Scientist: How does a small helical protein grip a surface where exposed aromatic and aliphatic groups sit among charged side chains? That is the problem posed by this thiol-disulfide isomerase from Paenibacillus beijingensis.

The target sequence is: MIKISDIQTFREKIGTEKPTVVVFKTEWCPDCRFIEPFIPELTELYKERFSFFQIDRDELPDLSEEYQIMGIPSFIVFKSGEEKSRYVNKLKKTRAEIEAFLDEASAICSKEAH

The starting binder, an 83-residue minibinder, is: MSMRNRRELRRLERRFERILEELARDVVRDGGTREEAYAFIDELHDRAEAIIDEHPQVRDELAAVNQDNHRDLFREWERLQRR

Modelled complex:
């Protein structure tokens, strides 16, 4: 999963018509390490519906504050620069819970006339 | 949140603090590599999760404390690397 390290790249990557998933995480987070083994499979499974990028919350603190990333790992879905859905909290997230979030976000993005 | 839940939360926060202090001493003593530091953070997480499971009324509040404690333990390890 490609890492975004600056705000200009973030603005570009969320601006596409194809929906984009941004994963906010850190290296020290046990819950972030918990998802790491299945993230490649999720990226592949959803590659036709989403582009995937990650952000280190501590590297881009102003951006993380702007989007109120109060816990990690957290997920926000964008389409054409607009936030469409979010899964943000301090709880551990299972593969099934993340898949359910992505399926719902995909449906939201598909039902909009864009 | 009820006054009873708030008092319980403060008691459990102090319990989490004691666990953090114990593991911070272990990091100073034994956590030389990044992977070793991660193992101590994982142990902190596992002990905290067991307590959280026992206290569902304050689960979200304790989860927030737990995640803050992971950051604090990692920052302690980081400070040692700069020395």
């Amino acid at each position: 999963m490609i890492k975004i390290s600056d705000i200009q790249t973030f603005r570009e990557k969320i601006g596409t018509e194809k929906p984009t998933v941004v994963v906010f995480k850190t290296e020290w987070c046990p819950d972030c390490r918990f998802i790491e083994p299945f993230i490649p499979e999720l990226t592949e499974l959803y590659k036709e519906r989403f582009s995937f990028f990650q952000i280190d919350r501590d590297e881009l603190p102003d951006l993380s504050e702007e989007y109120q990333i109060m816990g990690i790992p957290s997920f926000i879905v964008f389409k054409s620069g607009e936030e469409k859905s979010r899964y943000v909290n301090k709880l551990k997230k299972t593969r099934a819970e993340i898949e359910a979030f992505l399926d719902e976000a995909s449906a939201i993005c598909s039902k909009e006339a864009h | 949140m009820s006054m009873r839940n708030r008092r319980e939360l403060r008691r459990l926060e102090r319990r989490f603090e004691r666990i953090l202090e114990e593991l911070a001493r272990d990091v100073v003593r034994d956590g030389g590599t990044r992977e070793e530091a991660y193992a101590f953070i994982d142990e902190l997480h596992d002990r905290a999760e067991a307590i959280i499971d026992e206290h569902p009324q304050v689960r979200d509040e304790l989860a927030a404390v737990n995640q803050d404690n992971h950051r604090d333990l990692f920052r302690e390890w980081e400070r040692l690397q700069r020395r």

Colleague: Every structure and outcome I describe is computed, with none measured at the bench. The binder's second and third helices face target loops bearing Trp28, Asp58, Ile72 and Lys90 to Lys92, plus a helical stretch with Pro30, Asp31 and Arg33. Each variant is made from the incumbent, the best design so far, and compared with it.

Scientist: Binder Asp68, in helix 3, forms a salt bridge with target Lys90. Would you tag Asp68Leu as better, worse or a tie?

Colleague: Worse, in the prediction. Leu68 finds no lasting partner on the target. A hydrocarbon side chain cannot pair with lysine's charge, and it probably offers nothing in exchange here.

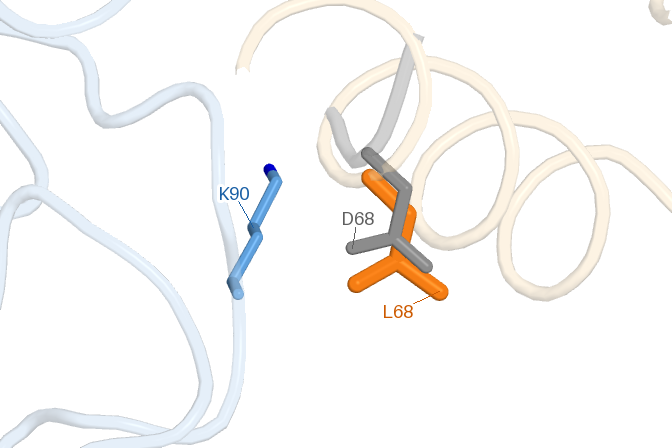
Binder Asp68Leu beside target Lys90, with the old side chain gray, the new one orange and target residues blue. Here and below, any dashes link polar atoms that lie close in one sampled model; a bond that most other predictions lack is treated as absent in the text.

Scientist: Binder Tyr38, in helix 2, rests against target Glu27 and Arg33. What is your best estimate of how Tyr38Leu affects binding?

Colleague: It strengthens it, by this estimate, and the variant becomes the incumbent. Leu38 lies against target Trp28 instead. The broad indole ring plausibly makes a good partner for a wholly nonpolar side chain.

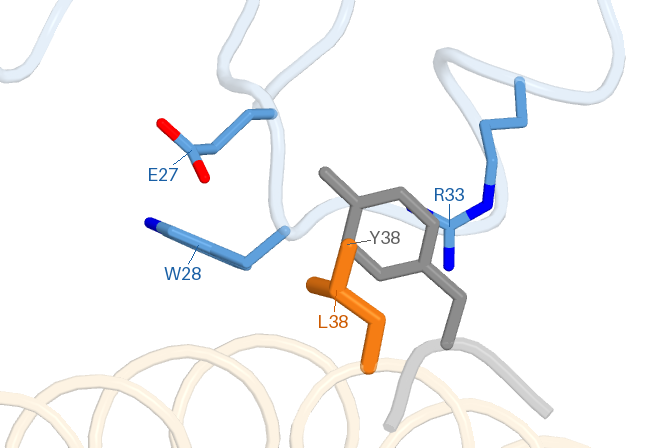
Binder Tyr38Leu with target Glu27, Trp28 and Arg33.

Scientist: One turn along, binder Ile41 touches target Pro30. Do you rate Ile41Leu positive, negative or null for affinity?

Colleague: Negative, the prediction says, so Ile41 stays. Leu41 meets target Trp28 rather than Pro30. Moving the branch point of the side chain may give up a useful proline contact in this setting.

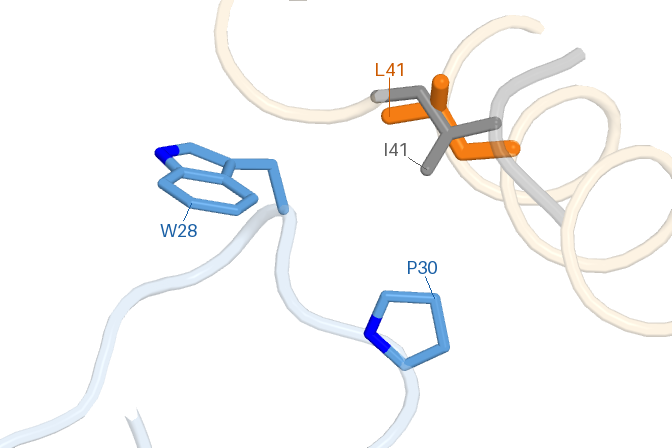
Binder Ile41Leu with target Trp28 and Pro30.

Scientist: Binder Asp42 pairs with target Arg33, Asp60 touches target Leu91, and Phe74 lies against target Glu27 and Trp28. If I order Asp42Asn + Asp60Ser + Phe74Tyr, should I expect better or worse binding?

Colleague: Worse; predicted binding drops. Asn42 holds Arg33 by a hydrogen bond in place of the salt bridge, Ser60 only grazes Leu91, and Tyr74 keeps Trp28 but not Glu27. Any of these losses could contribute.

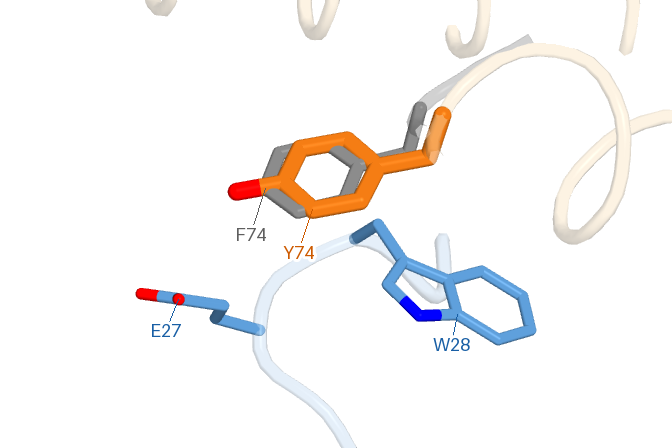
Binder Phe74Tyr with target Glu27 and Trp28.

Scientist: Besides that Asp42 bridge, binder Arg59 and Ala64 brush target Leu91 and Lys90, respectively. Should I worry that Asp42Glu + Arg59Glu + Ala64Val might wreck binding?

Colleague: It is predicted to worsen. Glu42 keeps the bridge and adds target Pro30, but Glu59 has no stable contact and Val64 just skims Leu91. Binder Ala63 gains Leu91 as Asp60 loses it, while Gln67 and Asp68 release Lys90. That suggests a disturbed helix 3, with no single mutation clearly responsible.

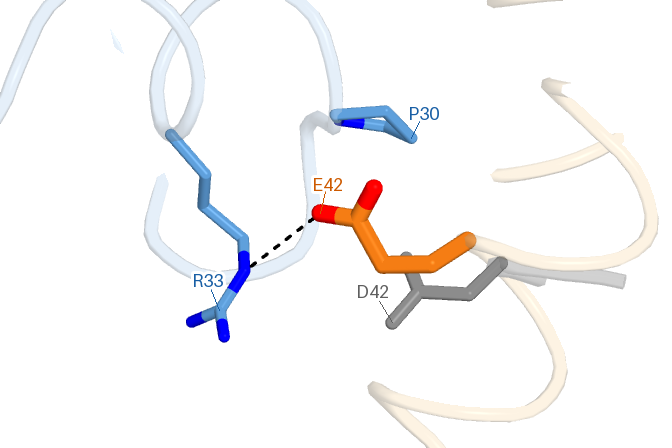
Binder Asp42Glu with target Pro30 and Arg33.

Scientist: Binder Glu49 forms a salt bridge with target Lys92, and Arg71 joins Phe74 on target Trp28. Does Glu49Tyr + Arg71Tyr + Phe74Met bring stronger binding?

Colleague: No, predicted binding roughly matches the incumbent's, so it isn't carried forward. Tyr49 lies along Lys92, and Met74 stays on Trp28. Tyr71 touches target Trp28, Ile72 and Arg57, hydrogen bonding to the arginine, and binder Gln67 gains a hydrogen bond to target Asp31. These gains may offset the lost salt bridge.

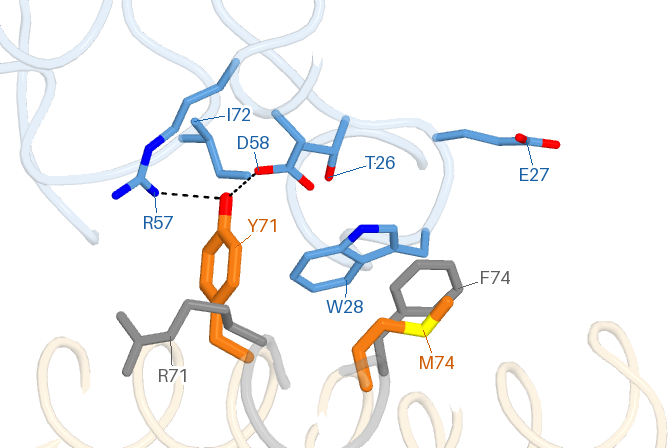
Binder Arg71Tyr + Phe74Met amid target residues including Trp28, Arg57 and Ile72.

Scientist: Binder His70 contacts target Trp28 and Pro30, while Ile41 is still on Pro30 and Glu49 on Lys92. How would you tag Ile41Leu + Glu49Tyr + His70Thr?

Colleague: Better, as modelled, and all three mutations enter the incumbent. Leu41 takes up Trp28, Thr70 keeps only Pro30, and Tyr49 rests on Lys92. Binder His45 and Gln67 gain hydrogen bonds to target Asp31, though Arg34 loses its bridge to target Glu27. Since Ile41Leu alone hurt, context seems to matter: perhaps the smaller Thr70 leaves room for leucine beside the indole.

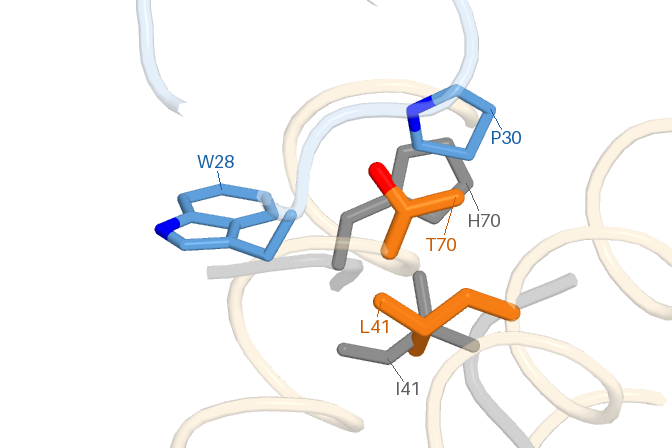
Binder His70Thr + Ile41Leu with target Trp28 and Pro30.

Scientist: Binder Leu38 sits on target Trp28. Gln67 hydrogen bonds to target Asp31 and the Ile72 backbone, and leans on Ile72 and Lys90. Does Leu38Val + Gln67Asp strengthen, weaken or preserve binding?

Colleague: It weakens it greatly, by this estimate. The binder can no longer be placed reliably, so I have no new contacts to describe. Valine has less reach, and aspartate lacks glutamine's hydrogen bond donor while bringing negative charge toward Asp31. Either could be responsible.

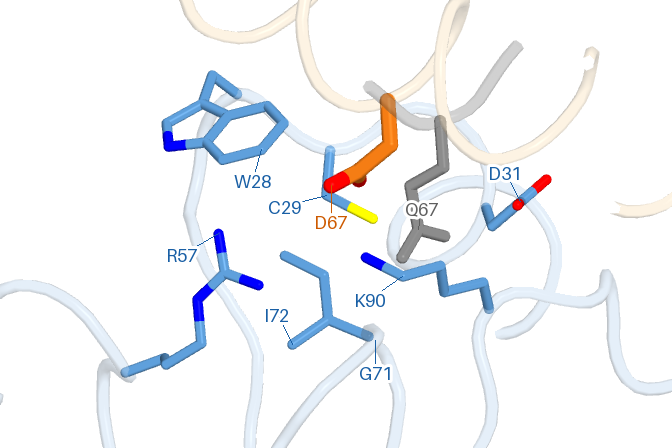
Binder Gln67Asp amid target residues including Asp31, Ile72 and Lys90.

Scientist: Binder Asp42 pairs with target Arg33, Phe74 covers target Trp28, and Arg75 pairs with target Asp58. How do you rate Asp42Gln + Phe74Glu + Arg75Lys for affinity?

Colleague: Strongly negative, by the prediction. Gln42 and Lys75 form neither bridge. Glu74 still touches Trp28 but sits near the like-charged Asp58. Binder Arg71 leaves Trp28, although Arg34 reaches it and regains Glu27. Charge repulsion and lost pairing probably add up.

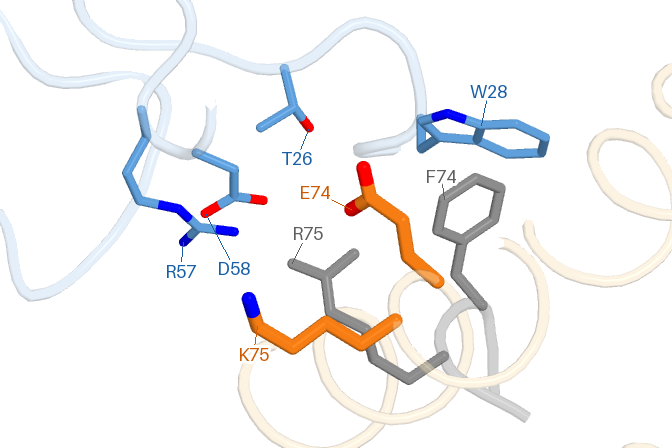
Binder Phe74Glu + Arg75Lys amid target residues including Trp28 and Asp58.

Scientist: Binder Glu21, in helix 1, has no regular contact with the target, and Ala63 just brushes target Lys90 and Leu91. Is Glu21Arg + Ala63Gly a better or worse one to order?

Colleague: Better; predicted binding improves, and this becomes the incumbent. Arg21 also stays clear of the target, Gly63 grazes the same residues, and binder Asp60 loses target Leu91. The contacts don't explain the gain, and I can't separate the two mutations.

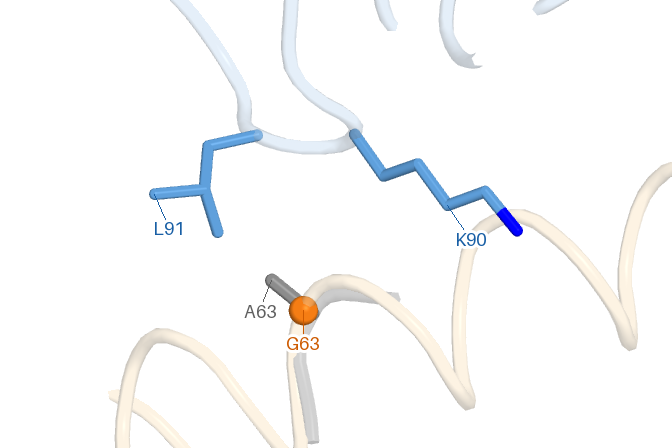
Binder Ala63Gly with target Lys90 and Leu91.

Scientist: Binder Arg59 makes only glancing contact with target Leu91. Should I be worried about Arg59Glu by itself?

Colleague: Yes, binding is predicted to worsen sharply. Glu59 actually settles against Leu91, while binder Leu41 loses target Trp28. The local contacts hardly account for so large a drop. Reversing the charge might affect the binder's own structure or how it sits.

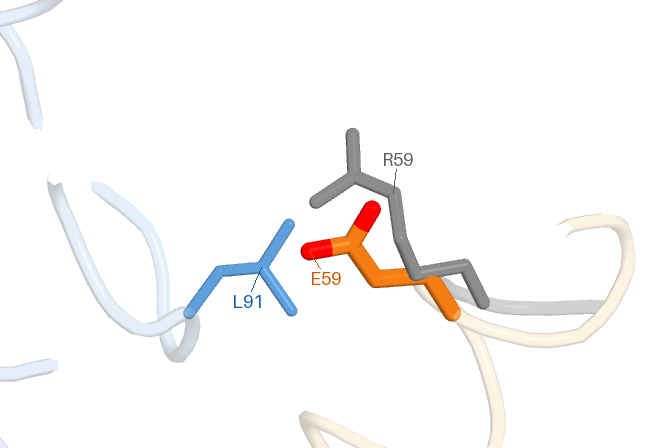
Binder Arg59Glu beside target Leu91.

Scientist: Binder Arg34 now skims target Glu27 and Trp28. Tyr49 lies along target Lys92 and hydrogen bonds to its backbone. Does Arg34His + Tyr49Phe bind more strongly?

Colleague: No, predicted binding is far weaker. His34 has no persistent contact, and Phe49 stays against Lys92 without the hydrogen bond. Binder Asp60 regains Leu91 and Gln67 bonds to the target's Lys90 backbone, evidently without compensating. I suspect the missing hydroxyl, though His34 could share the blame.

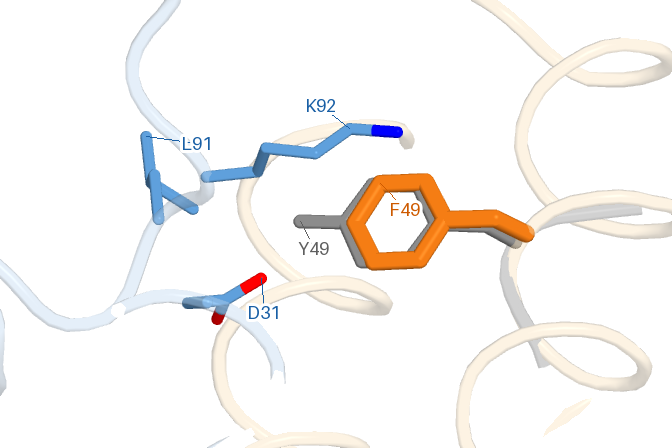
Binder Tyr49Phe with target Asp31, Leu91 and Lys92.

Scientist: Binder Leu41 now spans target Trp28 and Pro30, Arg59 grazes Leu91, and Ala64 touches Lys90. Better, worse or a tie for Leu41Phe + Arg59Glu + Ala64Val?

Colleague: Much worse, as modelled. Phe41 only skims Trp28, Pro30 and Arg33, Glu59 is out of contact, and Val64 keeps Lys90. Despite some gains at Lys90 and Leu91, binder Leu38 loses Arg33 and Arg75 loses Asp58. The ring may fit poorly, but Arg59Glu alone already causes a large drop.

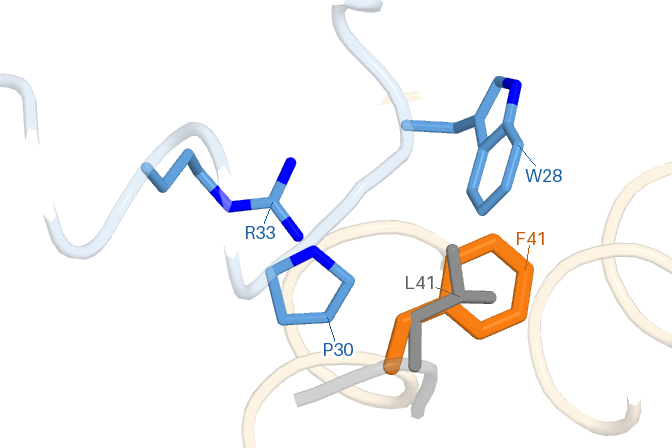
Binder Leu41Phe with target Trp28, Pro30 and Arg33.

Scientist: Binder Arg71 lies on target Trp28, close to the like-charged target Lys90. What do you estimate Arg71Glu does to binding?

Colleague: It weakens it, by this estimate. Glu71 keeps Trp28 and forms a salt bridge with target Arg57, but it also approaches target Asp58. Binder Arg75 ends up near Arg57, and Leu41 loses Trp28. Those costs seem to outweigh the bridge and some new contacts from helix 2.

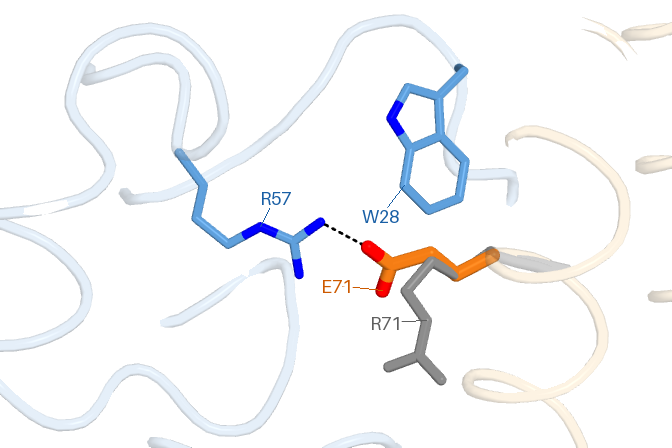
Binder Arg71Glu with target Trp28 and Arg57.

Scientist: Binder Arg34 and Arg59 have only their light contacts, whereas Arg75 bridges to target Asp58. Is Arg34Leu + Arg59Gln + Arg75Lys positive, negative or null for affinity?

Colleague: Null, going by the prediction, so the incumbent stays. Leu34 and Lys75 hold no lasting contact, and Gln59 rests on target Leu91. Binder Asp68 loses its Lys90 bridge, and Gln67 no longer leans on Ile72. Apparently none of these arginines is indispensable, which suggests that the trouble with Glu59 is its negative charge.

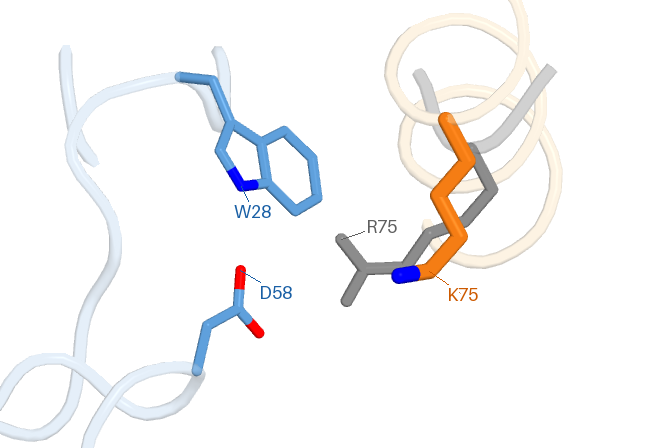
Binder Arg75Lys with target Trp28 and Asp58.

Scientist: Binder Leu38 now touches both target Trp28 and Arg33. If I order Leu38Phe, should it bind better or worse?

Colleague: Neither; it is predicted to be about the same, and Leu38 stays. Phe38 keeps both partners and adds target Glu27, while binder Thr70 gains Trp28. There seems to be room for a ring, so size alone may not explain why tyrosine did less well in the starting design.

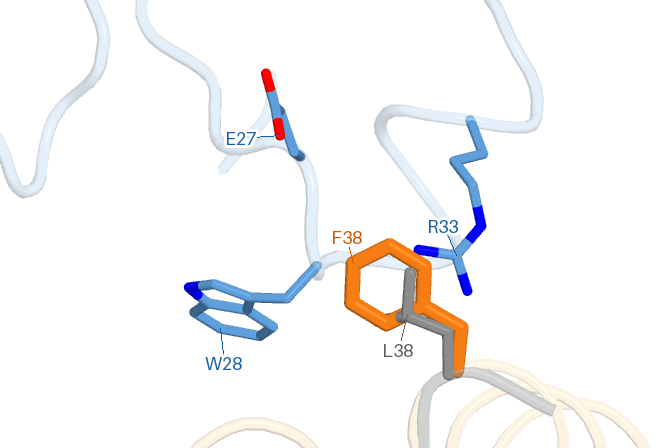
Binder Leu38Phe with target Glu27, Trp28 and Arg33.

Scientist: With binder Leu41 on target Trp28 and Pro30, Arg59 grazing Leu91 and Arg75 paired with Asp58, should I worry about Leu41Val + Arg59Ile + Arg75His?

Colleague: Yes, binding is predicted to worsen severely. No trustworthy arrangement of the complex emerges, so there are no contacts to read. A shorter side chain at 41 might combine badly with the helix 3 mutations, but that is conjecture.

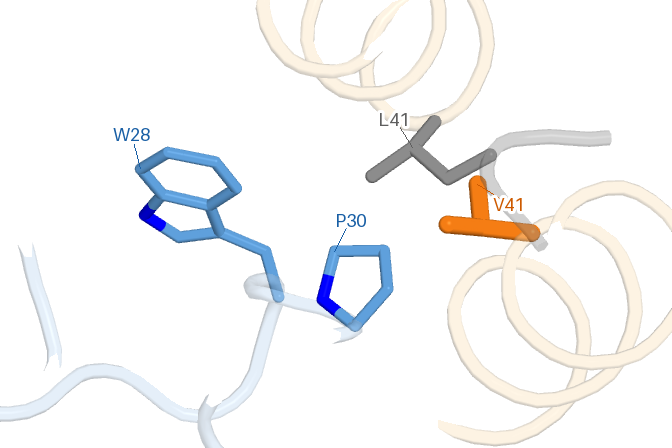
Binder Leu41Val with target Trp28 and Pro30.

Scientist: Does Leu41Val alone, at that same contact with target Trp28 and Pro30, bring stronger binding?

Colleague: No, predicted binding weakens, though less than with the triple mutation. Val41 keeps Pro30 but loses Trp28, and binder Leu38 loses target Arg33. Valine is probably too short to span proline and indole.

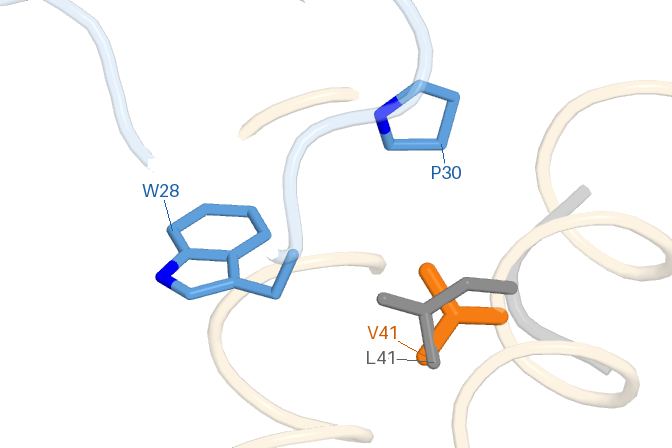
Binder Leu41Val, as a single mutation, with target Trp28 and Pro30.

Scientist: Which design comes out best overall?

Colleague: The incumbent carrying Glu21Arg + Tyr38Leu + Ile41Leu + Glu49Tyr + Ala63Gly + His70Thr. It is predicted to bind far better than the starting design, with a confidently modelled interface.

Its sequence is: MSMRNRRELRRLERRFERILRELARDVVRDGGTREEALAFLDELHDRAYAIIDEHPQVRDELGAVNQDNTRDLFREWERLQRR

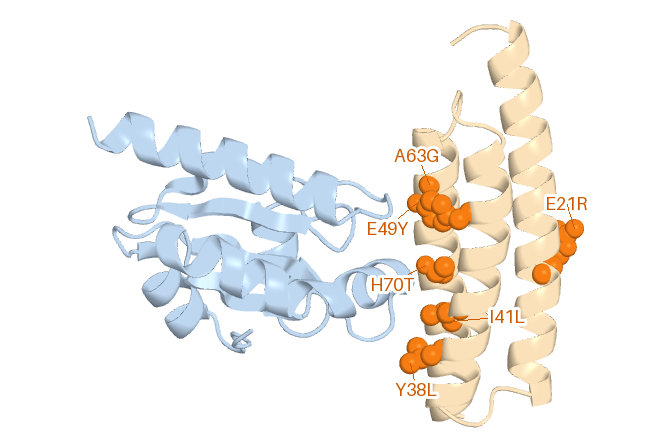
The final complex, with the target pale blue, the binder pale orange and side chains that differ from the start as orange spheres.

Scientist: So what does this target want from a binder?

Colleague: The predictions favor nonpolar cover for target Trp28 and Pro30. That means leucine or phenylalanine at binder position 38, leucine at 41 when accompanied by Thr70 and Tyr49, and Phe74 and Arg71 against the indole.

Around that patch, they favor matched polar groups. Binder His45 and Gln67 hydrogen bond to target Asp31, Gln67 also to the Ile72 backbone, and Tyr49 to the Lys92 backbone. Binder Asp42 and Asp68 pair with target Arg33 and Lys90, while the Arg75 bridge to target Asp58 looks more expendable. Arg21 and Gly63 help as a pair, for reasons unknown.

The predictions argue against glutamate at binder positions 59 and 71, valine at 41 and leucine at 68. On the weaker evidence of combined mutations, they also disfavor Asp67, Glu74, a neutral amide at 42 and removing the hydroxyl of Tyr49.